# Designing a nanobody against an ACT domain-containing protein

The target is an ACT domain-containing protein from Bacillota: MVQQLSVFLQNKPGKLAALTRALAEGGIDIRALSIADTTDFGILRLLVSDTAKAKAILDAGNYAAGITGVTVVAVPDVPGGLARVLTLLADGGVDIEYMYSLIGRGEDRAYMVFRVSDEARLLALLEQDGLSTIADAQLGIR

The starting nanobody, numbered sequentially along its chain: QVQLQESGGGLVQAGGSLRLSCAASGNTSRIKEMGWYRQAPGKEREFVAAIDSLDEIFYADSVKGRFTISRDNAKNTVYLQMNSLKPEDTAVYYCASDLGRYWGQGTQVTVSS

However plausible they look, all structures and binding effects here are computed, not measured.

1. Is predicted binding stronger or weaker with serine in place of the nanobody's Asp55? Neither: it is about equal. This CDR2 position makes no lasting contact with the target as either residue, which probably explains why its charge is dispensable. The starting design remains the parent, the best design so far on which each trial builds.

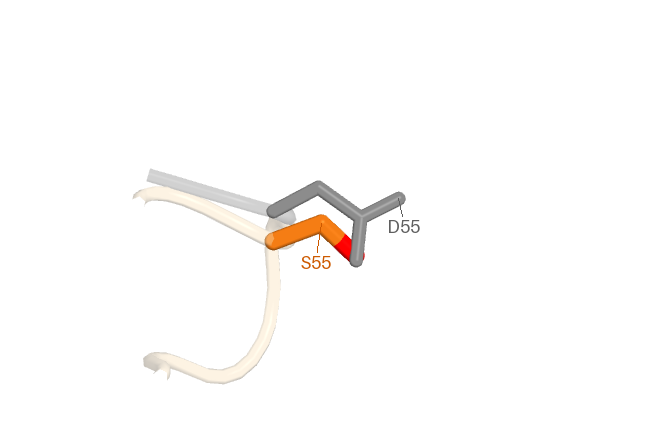
Serine in place of Asp55, with no target residue near enough to draw; in the close-ups, old side chains are gray, new ones orange and target residues blue. Dashes in these pictures mark polar contacts in a single prediction; the text counts only contacts that most of the models share.

2. With tyrosine in place of Glu56 in CDR2, is the nanobody expected to keep, gain or lose binding? It is likely to lose a great deal. Glu56 forms salt bridges with the target's Arg45 and Arg115, hydrogen-bonds to Ser6 and Thr68, and rests against Thr68. The variant has no reliable modelled pose, so its contacts are unknown, but a large, rigid ring may be hard to fit here. Glu56 stays.

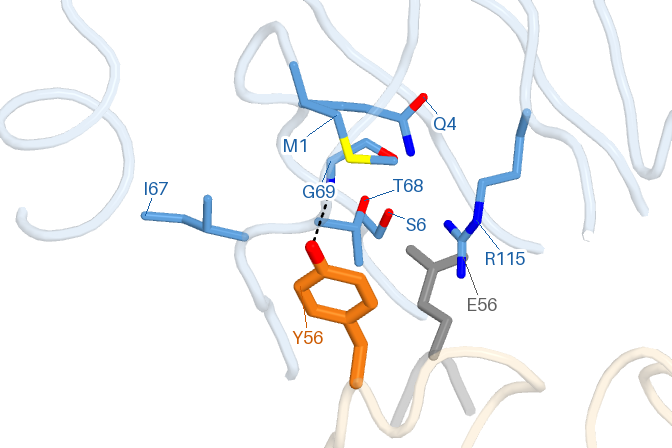
Tyrosine in place of Glu56, with target residues including Gln4, Ser6, Thr68 and Arg115.

3. How does isoleucine in place of Leu99 compare with the parent? Predicted binding is comparable. This CDR3 leucine lies against the target's Phe8, Asp37, Thr38, Phe41 and Ile43, and its backbone hydrogen-bonds to Thr38. Isoleucine keeps that bond and touches Phe41, Gly42 and Ile43. Elsewhere, the nanobody's Tyr37 leaves target Phe8, and hydrogen bonds from Leu54 to target Arg115 and from Glu56 to target Ser6 disappear. A similarly sized aliphatic side chain seems adequate despite these shifts, but the replacement is not kept.

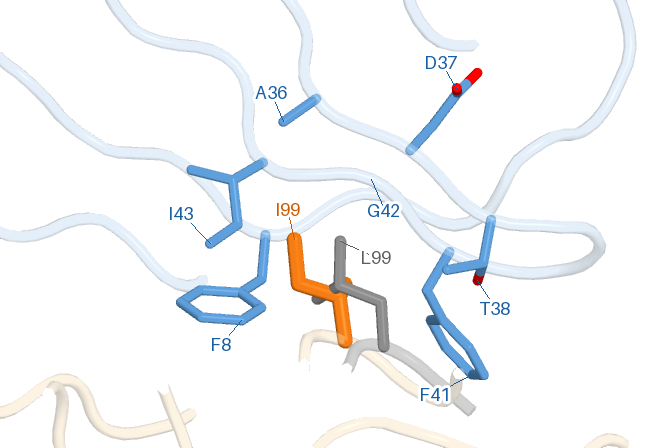
Isoleucine in place of Leu99, with target residues including Phe8, Thr38, Phe41 and Ile43.

4. What is the effect of tryptophan in place of Asp52 in CDR2? Predicted binding is severely impaired. Asp52 makes a salt bridge with the target's Arg115, while also sitting near the like-charged Glu97. No dependable pose emerges with tryptophan. Removing the charge, adding so much bulk, or both could be responsible, and the parent is unchanged.

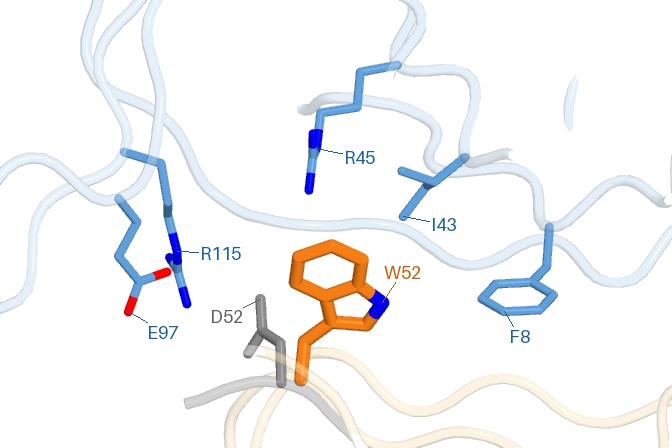
Tryptophan in place of Asp52, with the target's Phe8, Ile43, Arg45, Glu97 and Arg115.

5. Does tyrosine in place of the nanobody's Asp98 compromise binding? Yes, the prediction is far worse. Asp98 only grazes the target's Thr38, and the variant cannot be placed with confidence, so contacts do not explain the loss. The aspartate might help shape CDR3 for its neighbor Leu99, though that is a guess. It stays.

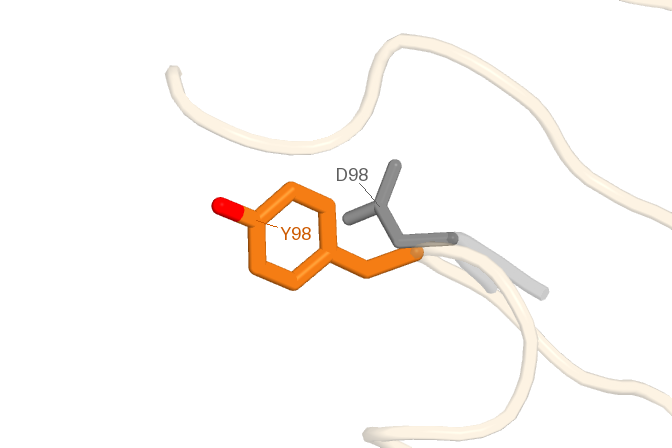
Tyrosine in place of Asp98, laid onto the parent's pose, with no target residue near enough to draw.

6. Should we expect a boost from phenylalanine in place of Leu54? No, expect a steep decline. Leu54, in CDR2, nestles against the target's Glu97, Arg115, Val116 and Ser117, with a backbone hydrogen bond to Arg115. Phenylalanine is also hydrophobic, yet gives no trustworthy pose, suggesting that its broad ring does not fit this spot. The replacement is dropped.

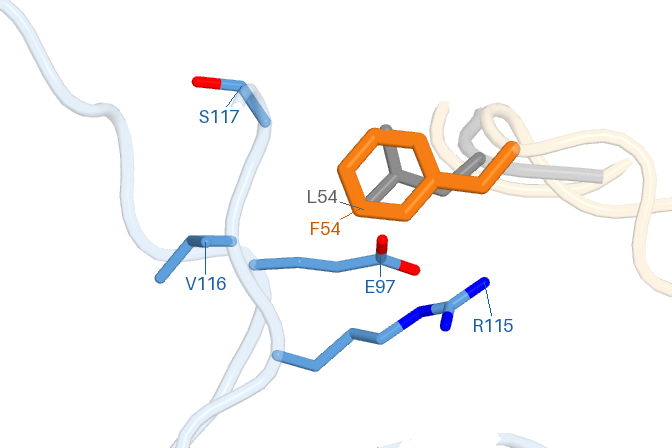
Phenylalanine in place of Leu54, with the target's Glu97, Arg115, Val116 and Ser117.

7. Stronger or weaker: which describes predicted binding with lysine in place of Phe58? Weaker, by a wide margin. This CDR2 ring covers the target's Ser6, Val7, Phe8 and Ile43, a largely nonpolar stretch of strand surface. The lysine variant's position on the target is uncertain. A flexible, charged side chain is probably a poor substitute on such a patch, and Phe58 is retained.

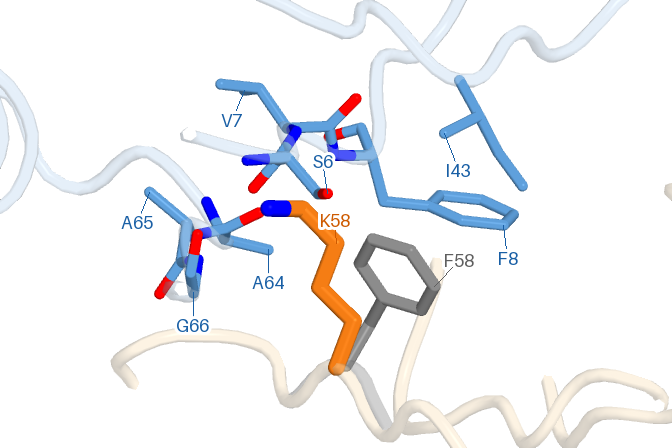
Lysine in place of Phe58, laid onto the parent's pose, with target residues including Ser6, Val7, Phe8 and Ile43.

8. Would glycine in place of Leu54 keep, gain or lose binding? It is predicted to keep it. Leucine's packing disappears, but the backbone hydrogen bond to the target's Arg115 survives. Nearby, the nanobody's Asp52 gains a salt bridge with target Arg45 and escapes the repulsion of Glu97, while Glu56 picks up target Gln4 and Tyr98. These adjustments may offset the missing side chain. Position 54 seems to tolerate less bulk better than more, and the parent keeps its leucine.

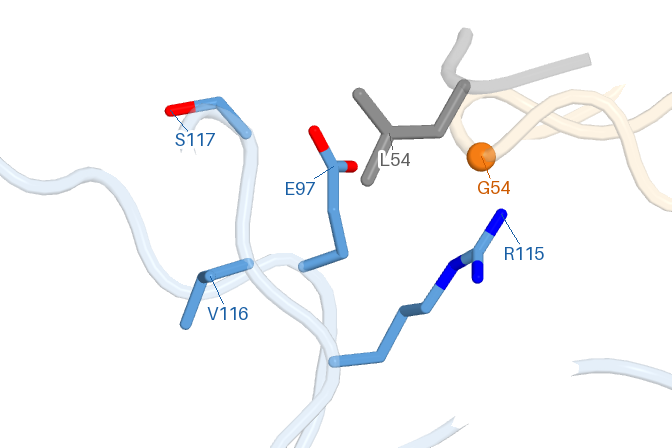
Glycine in place of Leu54, with the target's Glu97, Arg115, Val116 and Ser117.

9. Relative to the parent, how does aspartate in place of the nanobody's Tyr59 fare? Binding is likely comparable. Either residue at this CDR2 position merely brushes the target's Ala64, so even a big change in chemistry apparently matters little. Tyr59 stays.

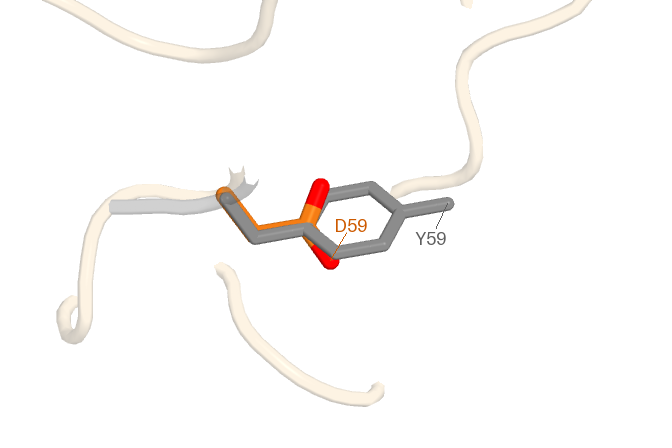
Aspartate in place of Tyr59, with no target residue near enough to draw.

10. What happens to binding with isoleucine in place of Glu56? It is predicted to suffer badly. Isoleucine cannot reproduce glutamate's salt bridges to the target's Arg45 and Arg115 or its hydrogen bonds to Ser6 and Thr68, and no convincing pose shows what it does instead. Either the lost polar contacts or its shape, branched right beside the backbone, could be the cause. The parent stands.

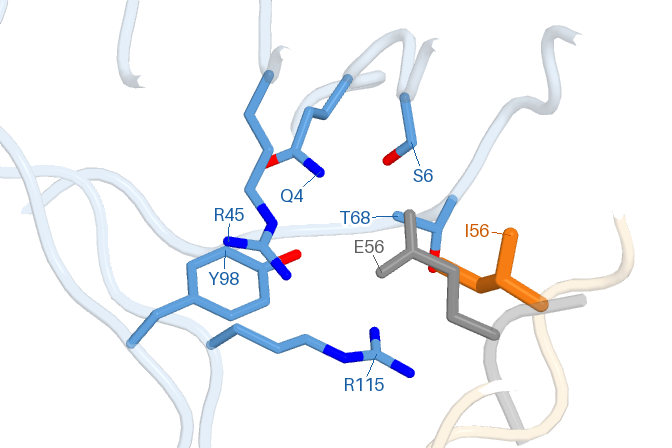
Isoleucine in place of Glu56, with target residues including Ser6, Arg45, Thr68 and Arg115.

11. Is binding compromised by leucine in place of Glu56? No, it is predicted to strengthen. Leucine gives up the same salt bridges and hydrogen bonds, and settles against the target's Gly66 and Thr68. The nanobody's Lys32 gains a salt bridge with target Glu97, Phe58 reaches target Ala64, and Asp52 no longer sits close to Glu97, although Leu54 loses its backbone bond to target Arg115.

The charge at position 56 is therefore not essential in these models. Shape is the likelier reason the replacements differ: leucine branches farther from the backbone than isoleucine and is smaller than tyrosine. This variant becomes the parent.

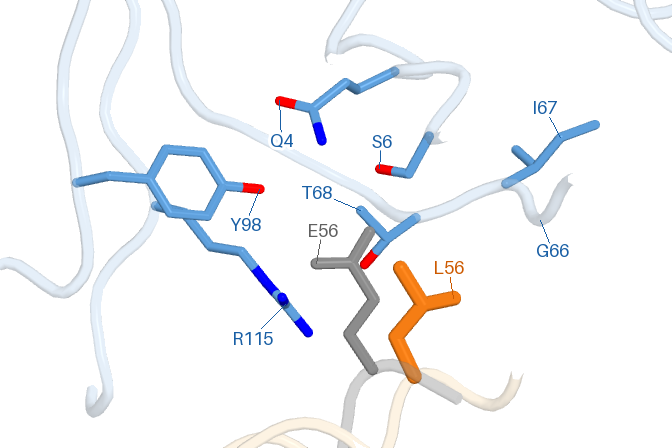
Leucine in place of Glu56, with target residues including Ser6, Gly66, Thr68 and Arg115.

12. Can we expect arginine in place of Ser53 to boost binding? Yes, a boost is likely. This CDR2 serine hydrogen-bonds to the target's Glu97, whereas arginine forms salt bridges with both Glu97 and Asp95. The nanobody's Lys32 gives up its own salt bridge to Glu97, but a long, positive side chain spanning the acidic patch seems to more than compensate. Arg53 joins Leu56 in the new parent.

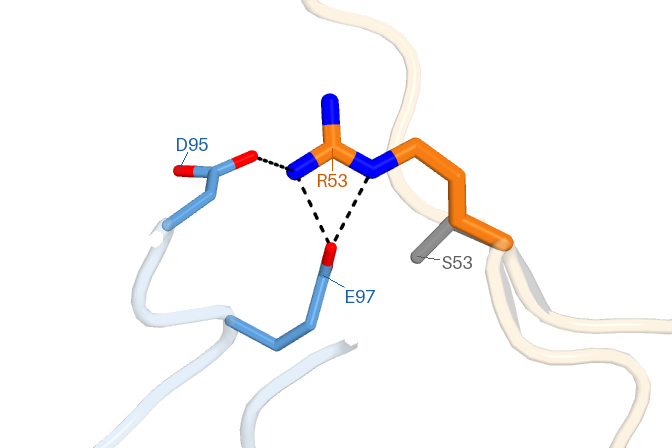
Arginine in place of Ser53, with the target's Asp95 and Glu97.

13. Does glutamate in place of Asp52 make predicted binding stronger or weaker? Stronger. Aspartate pairs with the target's Arg115, while glutamate, a carbon longer, pairs with Arg45 and lies against Ile43. Unlike tryptophan, it preserves the negative charge and adds only modest reach, which probably suits this arginine-flanked site. Glu52 is carried forward.

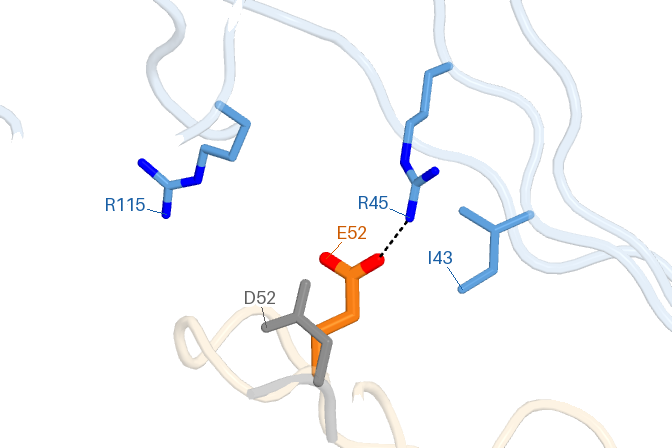
Glutamate in place of Asp52, with the target's Ile43, Arg45 and Arg115.

14. Is phenylalanine in place of Leu99 expected to keep, gain or lose binding? A large loss is likely. The ring still touches the target's Phe8, Thr38, Phe41 and Ile43, and the backbone keeps its hydrogen bond to Thr38 and adds another to Phe41. However, leucine's contacts with target Asp37 and Gly42 vanish. Farther away, Glu52 loses target Ile43 and Arg45, and Lys32 loses a hydrogen bond to the backbone of target Glu97. Since isoleucine is tolerated in the earlier parent, the larger ring may be nudging the nanobody out of alignment. Leu99 stays.

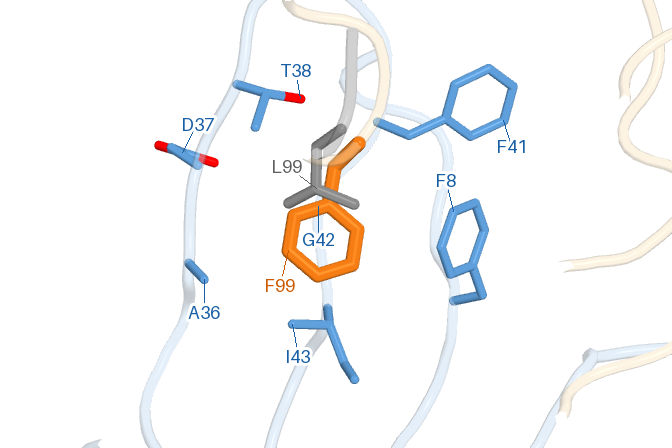
Phenylalanine in place of Leu99, with target residues including Phe8, Asp37, Thr38, Phe41 and Ile43.

15. How does threonine in place of Met34 measure up against the parent? Predicted binding is about the same. Neither side chain at this CDR1 position engages the target steadily, which fits the neutral result. The replacement is not kept.

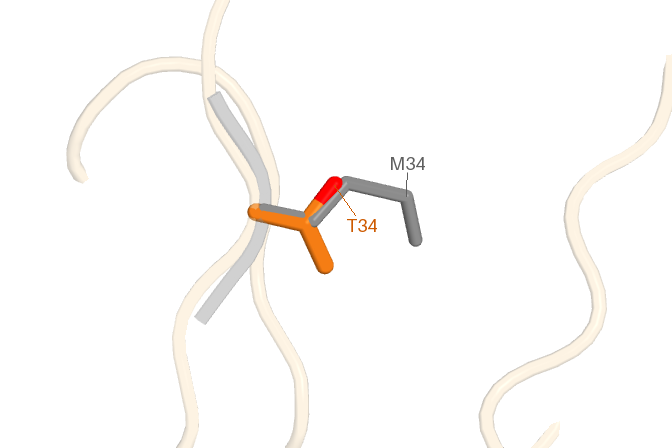
Threonine in place of Met34, with no target residue near enough to draw.

The best design overall carries Glu52, Arg53 and Leu56, all in CDR2. Its interface is modelled with confidence, and its predicted binding is far better than that of the starting nanobody.

Its sequence is: QVQLQESGGGLVQAGGSLRLSCAASGNTSRIKEMGWYRQAPGKEREFVAAIERLDLIFYADSVKGRFTISRDNAKNTVYLQMNSLKPEDTAVYYCASDLGRYWGQGTQVTVSS

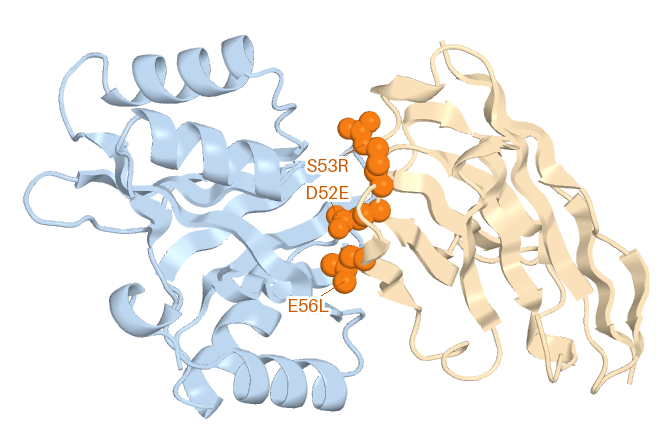
The final complex, with the target in pale blue, the nanobody in pale orange and the side chains that differ from the start as orange spheres.

What does this target want from a binder? The predictions favor hydrophobic cover for its Phe8, Phe41 and Ile43. The nanobody supplies this through an aromatic Phe58 and a medium-sized aliphatic residue at 99, supported by Tyr37, Phe47, Ala50 and Trp103, which are untested here. Beside that patch, they favor glutamate at 52 facing target Arg45, arginine at 53 facing the acidic area around target Glu97, and leucine at 56 against target Gly66 and Thr68. Backbone hydrogen bonds from nanobody positions 54 and 99 to target Arg115 and Thr38 also feature in the final model.

The predictions argue against the aromatic replacements tried at nanobody positions 52, 54, 56, 98 and 99, against isoleucine at 56 and against lysine at 58. The replacements at 34, 55 and 59 make little difference. Overall, the models favor matched charges and side chains of the right shape over added bulk.